# Sequence variants of a 65-residue minibinder against a response regulator from *Scardovia wiggsiae*

The target was a response regulator transcription factor from *Scardovia wiggsiae*, possibly a single domain of it. Proteins of this family typically switch genes on or off in response to a signal. Every structure and outcome below was computed, and none has been tested at the bench.

Target sequence: MQLGALHGGGGVFLTPNLVSLVLKNGIRTSSRQYNIKHIQDLFDSLTLKELQIVHFIADGLSNKVIAEKLFITYSSVRRDISKILRKLHMHSRAEIISNWYKANLDL

Starting design: QSLEIEKKAKAYRQGDSVVIVFKTKDGRYIAYLYTRGTVVELPSFLISGIQKRKDLEYREVEVLQ

Here is the predicted structure of the unmutated complex.
Amino acid sequence: MQLGALHGGGGVFLTPNLVSLVLKNGIRTSSRQYNIKHIQDLFDSLTLKELQIVHFIADGLSNKVIAEKLFITYSSVRRDISKILRKLHMHSRAEIISNWYKANLDL
Amino acid sequence: QSLEIEKKAKAYRQGDSVVIVFKTKDGRYIAYLYTRGTVVELPSFLISGIQKRKDLEYREVEVLQ
Repeated sequence: MQLGALHGGGGVFLTPNLVSLVLKNGIRTSSRQYNIKHIQDLFDSLTLKELQIVHFIADGLSNKVIAEKLFITYSSVRRDISKILRKLHMHSRAEIISNWYKANLDL
Repeated sequence: QSLEIEKKAKAYRQGDSVVIVFKTKDGRYIAYLYTRGTVVELPSFLISGIQKRKDLEYREVEVLQ
């Protein structure tokens, strides 16, 4: 979700939850808590195998090492990571790592 | 603070993966994700979701020793 869509010139309806976030533009804590919960919900949608792969990504393991640990092919790992990226609406391994650690923050 | 866990745990299986959820005597949850000979501790933010998922094969297990 792009912030531009929240104030853009055309057709975006603000939900009550979104209105609350907009009204609190100067209060980053509320926006941060909402974003973390959303990220946690995305990770909740993964299969158990996908969660294992994400955990290895967050531990800094290469695709080759992940394939070795799970006894699957390198091509299979690449395919699984692509699927994970689509499910999470993320675009890179770095984004997975960043959001995984954000989701682990205690609030 | 010593970690004491209840003698019964909950197992949630999907394919080659299983999550085992332990409950501490003070009421907190700890979970491990096991896949094909590897194990990692599952982050706490996922434990509630695991216990609510109906797509996982659930079984109660005993903690041995």

The starting binder was a small protein of five strands and one helix. In the model, its strands lay against the target helix that begins near L48 and runs through L51, Q52, H55 and F56. Binder Q14, S17, V19 and L56 met L48, while L33, T35 and V40 covered Q52 and its neighbours. T38 reached F56 and K69, and R36 bonded to the backbone of L70 and F71. On the binder's helix, F45 and L46 sat in a greasy pocket formed by the target's F43, L51, W100 and A103. Nearby, R53 held the backbone of L46 in the target.

Each variant was built on the current lead, the best design so far. Its swaps were kept only if the whole variant was predicted to bind better.

## 1. R13Y and G49E

The first variant combined R to Y at position 13, in strand 1, with G to E at position 49, in the helix. R13 lay at the edge of the target's L48 and G49 at the edge of D44. The pair was predicted to bind far worse, and the modelled complex lost any reliable placement. Glutamate would bring negative charge towards D44, a plausible source of repulsion, though the swaps were not separated.

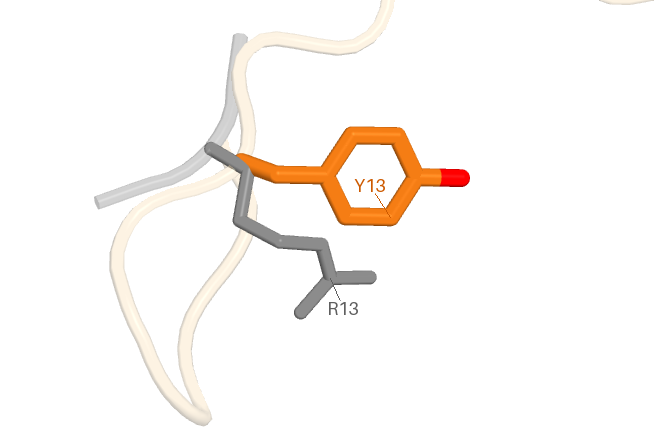
R13Y in close-up, with the old side chain gray and the new one orange; no target residue, which would be blue, is close enough to be drawn. Dashes in these pictures mark polar contacts in a single prediction; the text follows the consensus of the predictions, so the two can differ.

## 2. L33P and R53I

Next came L to P at position 33, in strand 3, and R to I at position 53, in a loop. L33 packed against the target's L51 and Q52, and R53 bonded to the backbone of L46. The modelled interaction became far weaker, without a trustworthy pose. Proline fits poorly within a strand, and isoleucine cannot replace arginine's hydrogen bond; either change could have contributed.

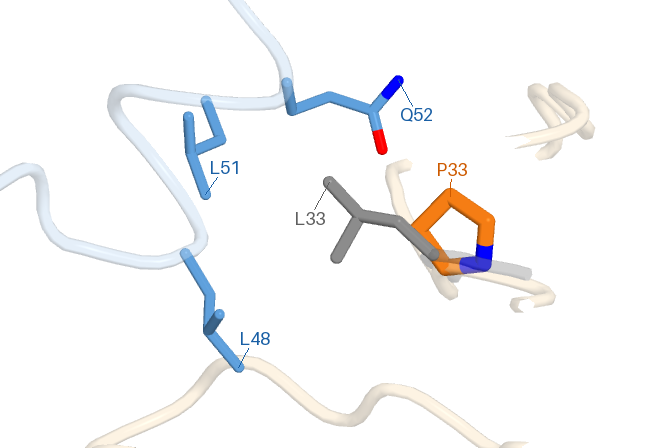
L33P laid onto the earlier design's pose, with the target's L48, L51 and Q52.

## 3. T38W and E41T

Both swaps fell in strand 4: T to W at position 38, which packed on the target's F56 and K69, and E to T at position 41, whose backbone bonded to H55. This variant was predicted to bind worse. W38 nevertheless kept both neighbours and added a bond to the backbone of K69, while T41 preserved the bond to H55. The contacts do not explain the loss; tryptophan's bulk may have carried a cost.

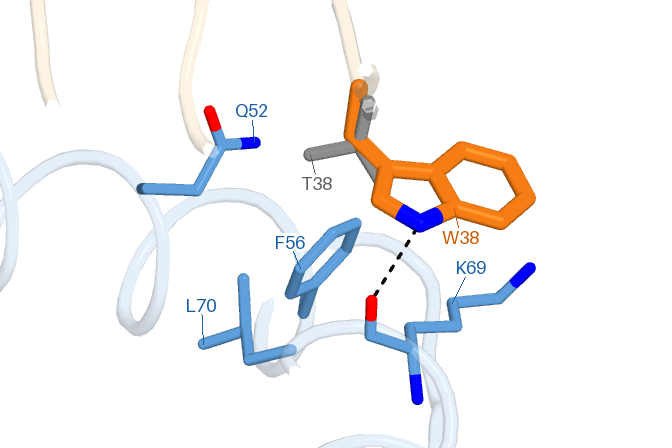
T38W beside the target's Q52, F56, K69 and L70.

## 4. L46I and R53Y

Here L became I at position 46, in the helix, and R became Y at position 53. L46 filled the space between the target's F43, D44, L51 and W100; R53 held the backbone of L46 in the target. The prediction was strongly deleterious, with no dependable pose to inspect. Isoleucine is as greasy as leucine but branches differently, so shape may have mattered, as may the loss of arginine.

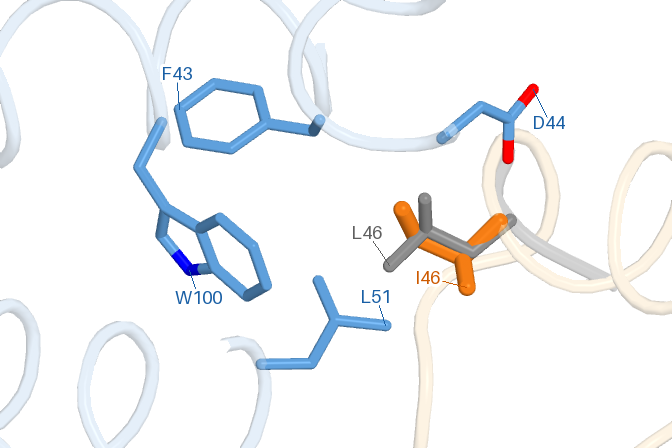
L46I laid onto the earlier design's pose, with the target's F43, D44, L51 and W100.

## 5. S17A and Y34F

This variant removed two hydroxyl groups, through S to A at position 17, in strand 2, and Y to F at position 34, in strand 3. S17 packed on the target's L48, and Y34 only grazed Q52. The modelled interaction got weaker. Both new residues kept their predecessors' contacts, but the binder shifted on the target. The contacts alone do not say why.

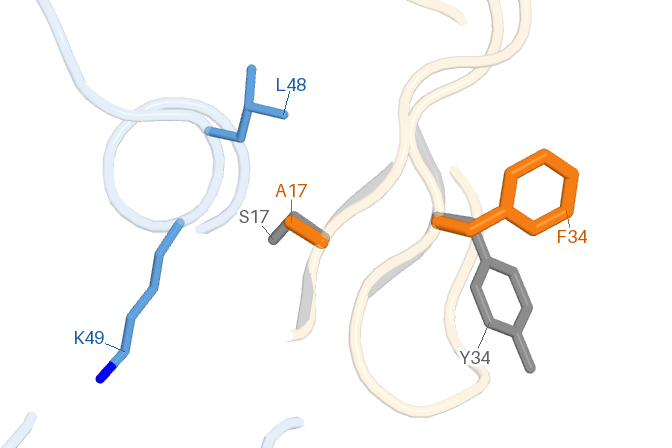
S17A and Y34F, with the target's L48 and K49.

## 6. Q14I and G49N

Q to I at position 14, in strand 1, was paired with G to N at position 49. Q14 lay on the target's T47 and L48 and bonded to the backbone of L48, whereas G49 stood at the margin of D44. Predicted binding fell sharply, and the pose could not be relied on. Isoleucine could still cover L48 but has no polar group to replace the lost bond, which is one likely reason.

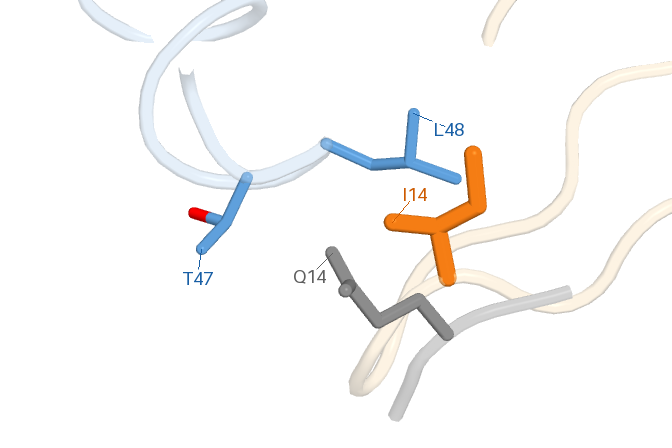
Q14I laid onto the earlier design's pose, with the target's T47 and L48.

## 7. R36K and F45M

The swaps were R to K at position 36, in a loop, and F to M at position 45, in the helix. R36 bonded to the backbone of the target's L70 and F71; F45 packed among Q40, F43, W100, A103 and N104. The outcome was predicted to be strongly deleterious, again without a settled complex. Methionine is greasy but lacks the aromatic ring that F45 offered to F43 and W100, a possible weakness.

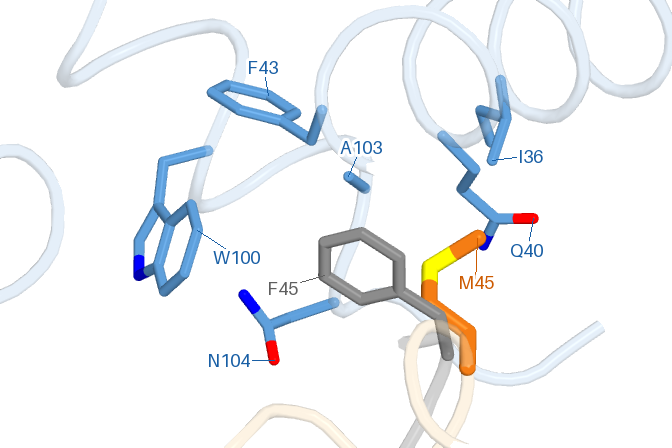
F45M laid onto the earlier design's pose, with the target's I36, Q40, F43, W100, A103 and N104.

## 8. S17V and R53Y

S to V at position 17 accompanied R to Y at position 53. In the current lead, S17 rested on the target's L48 and R53 bonded to the backbone of L46. This combination was predicted to bind far worse, with its placement left uncertain. Losing arginine's charge and bonding capacity may have hurt, but valine's added bulk at position 17 could equally have been at fault.

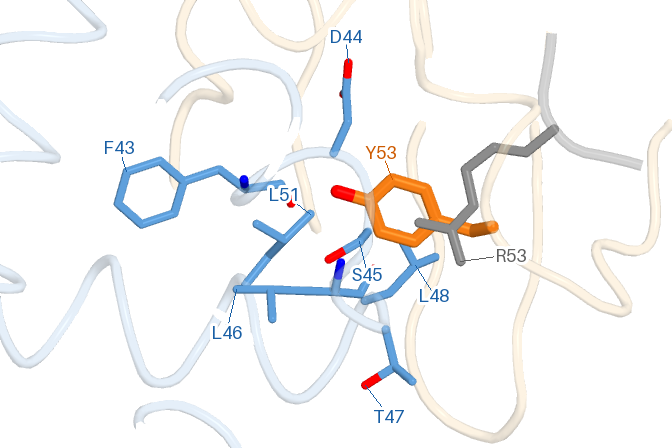
R53Y laid onto the earlier design's pose, with the target's F43, D44, S45, L46, T47, L48 and L51.

## 9. L46Y and L56A

Two leucines changed: L to Y at position 46, in the pocket of F43, D44, L51 and W100, and L to A at position 56, in strand 5, where it packed on the target's L48. The modelled interaction weakened greatly, and no credible arrangement emerged. Tyrosine may be too large and polar for leucine's place, while alanine offers L48 less to pack against.

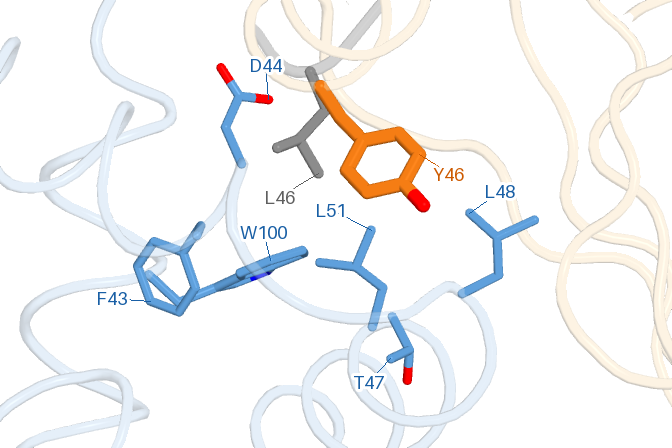
L46Y laid onto the earlier design's pose, with the target's F43, D44, T47, L48, L51 and W100.

## 10. F45V and L46I

Both helix residues in the greasy pocket were altered together, F to V at position 45 and L to I at position 46. F45 touched the target's Q40, F43, W100, A103 and N104; L46 touched F43, D44, L51 and W100. The variant was predicted to be far poorer, and its pose was unreliable. Valine is much smaller than phenylalanine and not aromatic, so it probably filled the pocket less well.

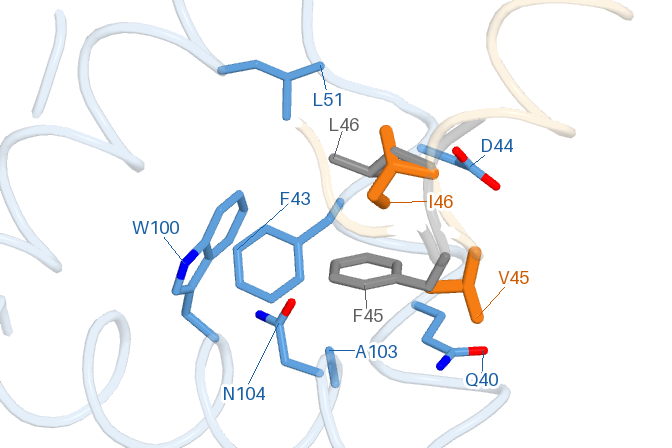
F45V and L46I laid onto the earlier design's pose, with the target's Q40, F43, D44, L51, W100, A103 and N104.

## 11. T38N and S44A

T to N at position 38, in strand 4, was combined with S to A at position 44, in the helix. T38 packed on the target's F56 and K69, while S44 had no lasting contact. The pair was predicted to be beneficial, and both swaps entered the current lead. N38 kept the packing and added hydrogen bonds to K69, to both its backbone and its side chain. This polar gain probably helped, though A44, still without a steady contact, came with it.

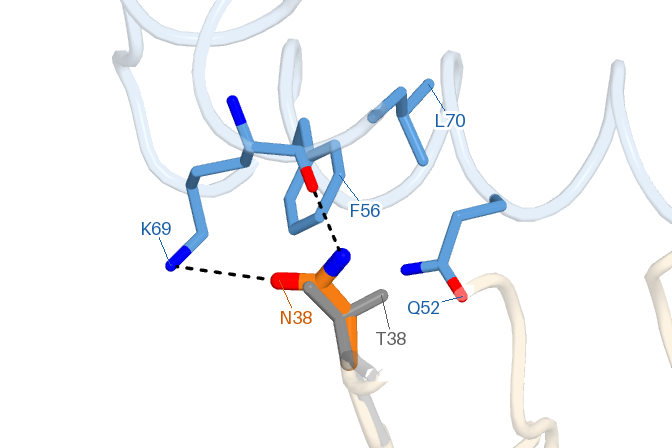
T38N beside the target's Q52, F56, K69 and L70.

## 12. Y34F and F45H

Built on the lead with N38 and A44, this variant carried Y to F at position 34, at the edge of the target's Q52, and F to H at position 45, which packed on Q40, F43, W100, A103 and N104. It was predicted to bind far worse. The binder moved: F34, I20 and F22 found contacts among the target's L14, L18 and V22. H45 bonded to N104 and the backbone of A103 but lost F43 and W100. A more polar ring may suit that greasy pocket poorly.

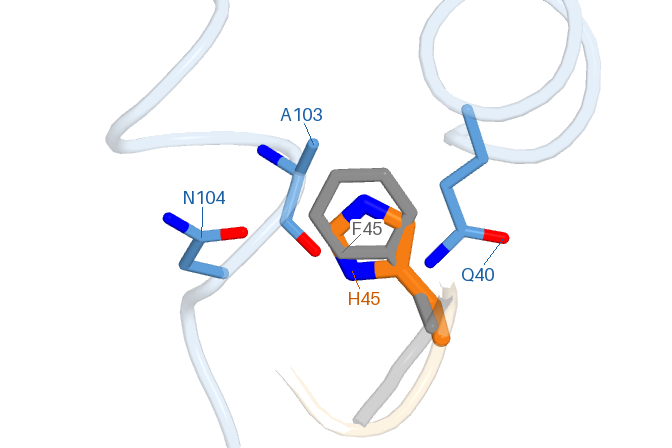
F45H, with the old binder laid onto the new pose, and the target's Q40, A103 and N104.

## 13. R36W and F45S

R to W at position 36 replaced the residue bonded to the backbone of the target's L70 and F71, and F to S at position 45 replaced the ring packed against Q40, F43, W100, A103 and N104. Predicted binding was much weaker, and the pose moved. W36 packed on H7 and F71, S45 kept only a bond to the backbone of A103, and L46 lost D44 and L51. Serine is too small and polar to fill phenylalanine's place, a likely part of the problem.

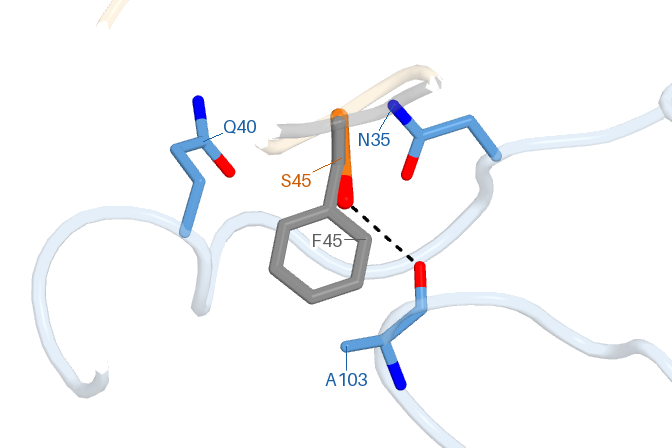
F45S, with the old binder laid onto the new pose, and the target's N35, Q40 and A103.

## 14. V19T and E41R

V to T at position 19, in strand 2, affected a residue packed on the target's L48. E to R at position 41, in strand 4, affected one whose backbone bonded to H55. The modelled interaction was far weaker, with no pose firm enough to interpret. Threonine is more polar than valine against a greasy leucine, and arginine reverses glutamate's charge; the result does not separate them.

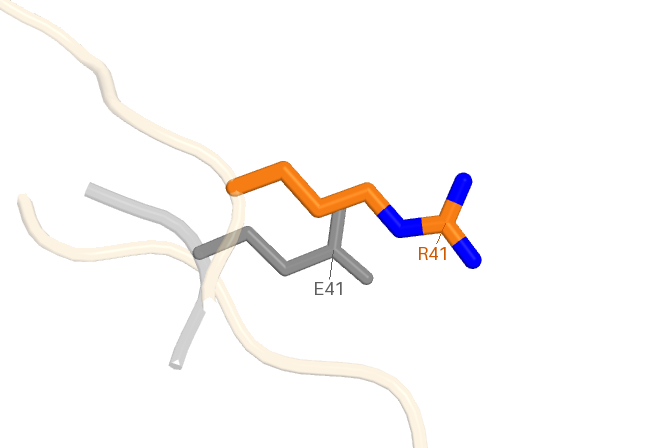
E41R in close-up; no target residue is close enough to be drawn.

## 15. S17T and V40L

S to T at position 17 changed a residue on the target's L48, and V to L at position 40, in strand 4, changed one packed on H55. The prediction was strongly deleterious, yet the contacts looked healthy. T17 stayed on L48, L40 touched both H55 and F56, and R36 gained packing on F71. Nothing in these contacts accounts for the loss; the extra bulk of both side chains is only a possible cause.

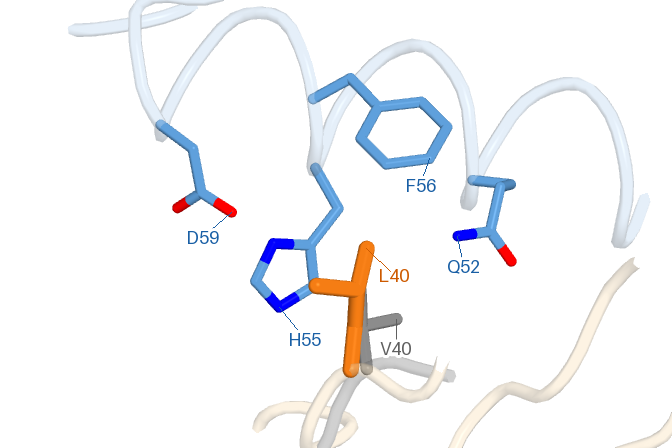
V40L beside the target's Q52, H55, F56 and D59.

## 16. Q14I and V18K

Q to I returned at position 14, where glutamine packed on the target's T47 and L48 and bonded to the backbone of L48. With it came V to K at position 18, in strand 2, at the fringe of L48. The variant was predicted to bind far worse, and its placement was not dependable. The lost glutamine bond remains a plausible reason, alongside a new charge near a greasy leucine.

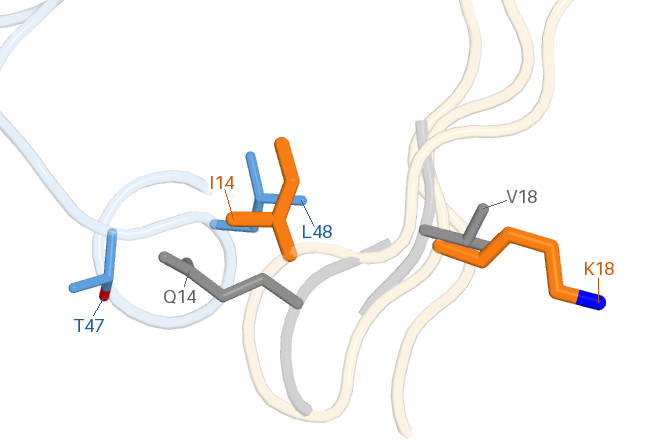
Q14I and V18K laid onto the earlier design's pose, with the target's T47 and L48.

## 17. Y12S and R36K

Y to S at position 12, in strand 1, altered a residue that brushed the target's L48. R to K at position 36 altered the one bonded to the backbone of L70 and F71. The pair was predicted to be deleterious, though not drastically. S12 still brushed L48, and L33 gained packing there, but P43 lost N104. K36 packed on L70 and F71 without the hydrogen bonds, so keeping the positive charge apparently did not replace arginine's bonding.

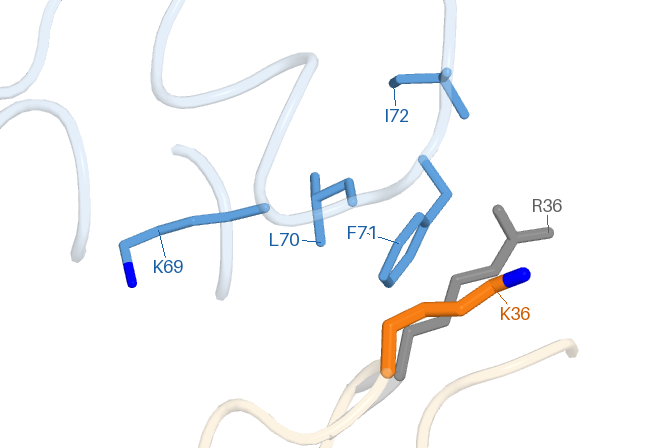
R36K beside the target's K69, L70, F71 and I72.

## 18. Q14E and N38T

Q to E at position 14 involved the residue on the target's T47 and L48, and N to T at position 38 restored the original threonine opposite F56 and K69. This variant was predicted to bind worse. E14 retained every contact of Q14, including the bond to the backbone of L48. T38 kept its packing but lost both bonds to K69, the likeliest reason. Contacts from R53 to L46 and from L56 to L48 also disappeared.

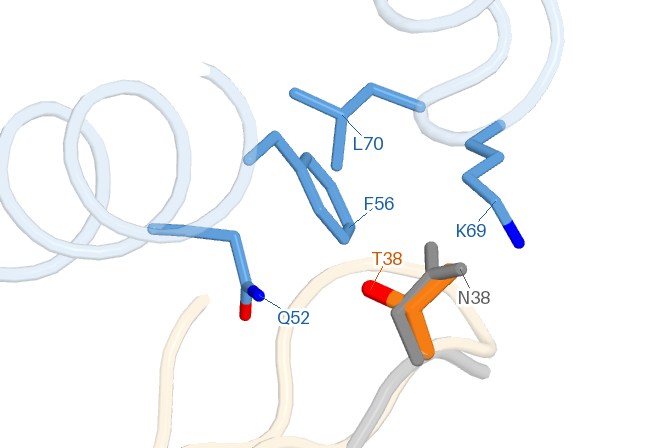
N38T beside the target's Q52, F56, K69 and L70.

## 19. V19A and F22Y

Both swaps lay in strand 2: V to A at position 19, which packed on the target's L48, and F to Y at position 22, which had no lasting contact. The pair was predicted to bind better, and both swaps joined N38 and A44 in the current lead. A19 only grazed L48, but L33 now packed there and V40 on Q52. The smaller alanine may have made room for L33; Y22 still touched nothing steadily, so its share is unknown.

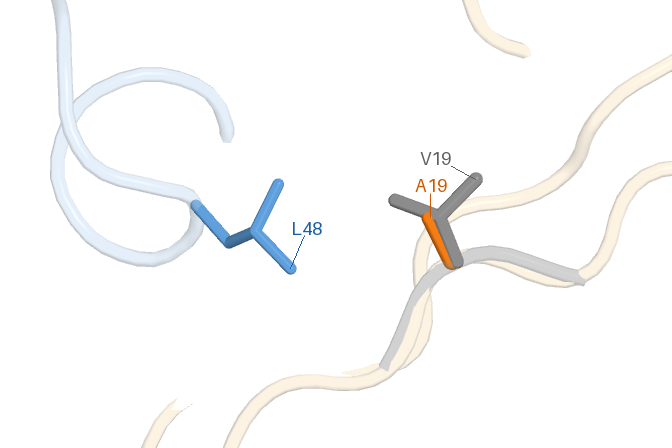
V19A beside the target's L48.

## The final design

The last variant was the overall best, predicted to bind far better than the starting design. It carried four swaps: V19A, F22Y, T38N and S44A.

Final design: QSLEIEKKAKAYRQGDSVAIVYKTKDGRYIAYLYTRGNVVELPAFLISGIQKRKDLEYREVEVLQ

Its modelled interface was confident and kept the original anchors. N38 held K69, and A44 now packed on the target's L3.

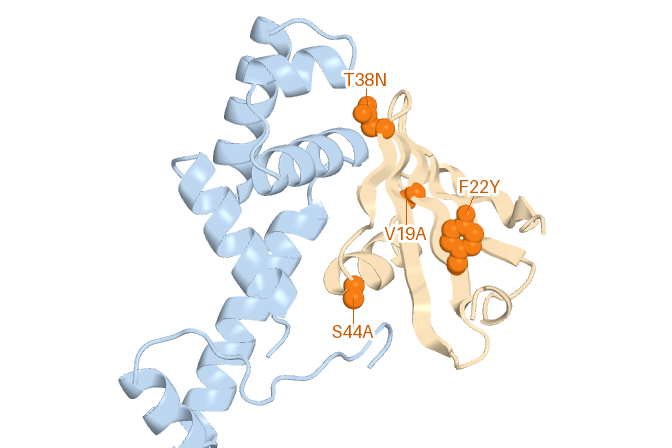
The whole final complex, with the target pale blue, the binder pale orange, and the side chains that differ from the start shown as orange spheres.

## What this target wants from a binder

The predictions favor a large aromatic side chain at position 45 and leucine at position 46, facing the pocket of F43, L51, W100 and A103. Methionine, valine, histidine and serine at 45, and isoleucine and tyrosine at 46, all appeared in much poorer variants, though always with a second swap.

Around that pocket, they favor side chains that can hydrogen bond. Arginine suited position 36, beside the backbone of L70 and F71, better than lysine or tryptophan did. Arginine at 53, near the backbone of L46, was never replaced successfully. Glutamine at 14 is best kept: isoleucine accompanied large losses, and glutamate a smaller one despite equal contacts.

Asparagine at 38 has the most consistent support. Its arrival accompanied a gain and its removal a loss, matching its bonds to K69, although each test included another swap.

Against L48, small side chains seem sufficient at 17 and 19, with L33 and L56 supplying greasy cover. Serine at 17 outlasted alanine, valine and threonine; at 19, alanine was favored and threonine was not. The predictions advise against proline at 33, added bulk at 40, and glutamate or asparagine at 49, but each of these was tested only in combination, so the blame remains shared.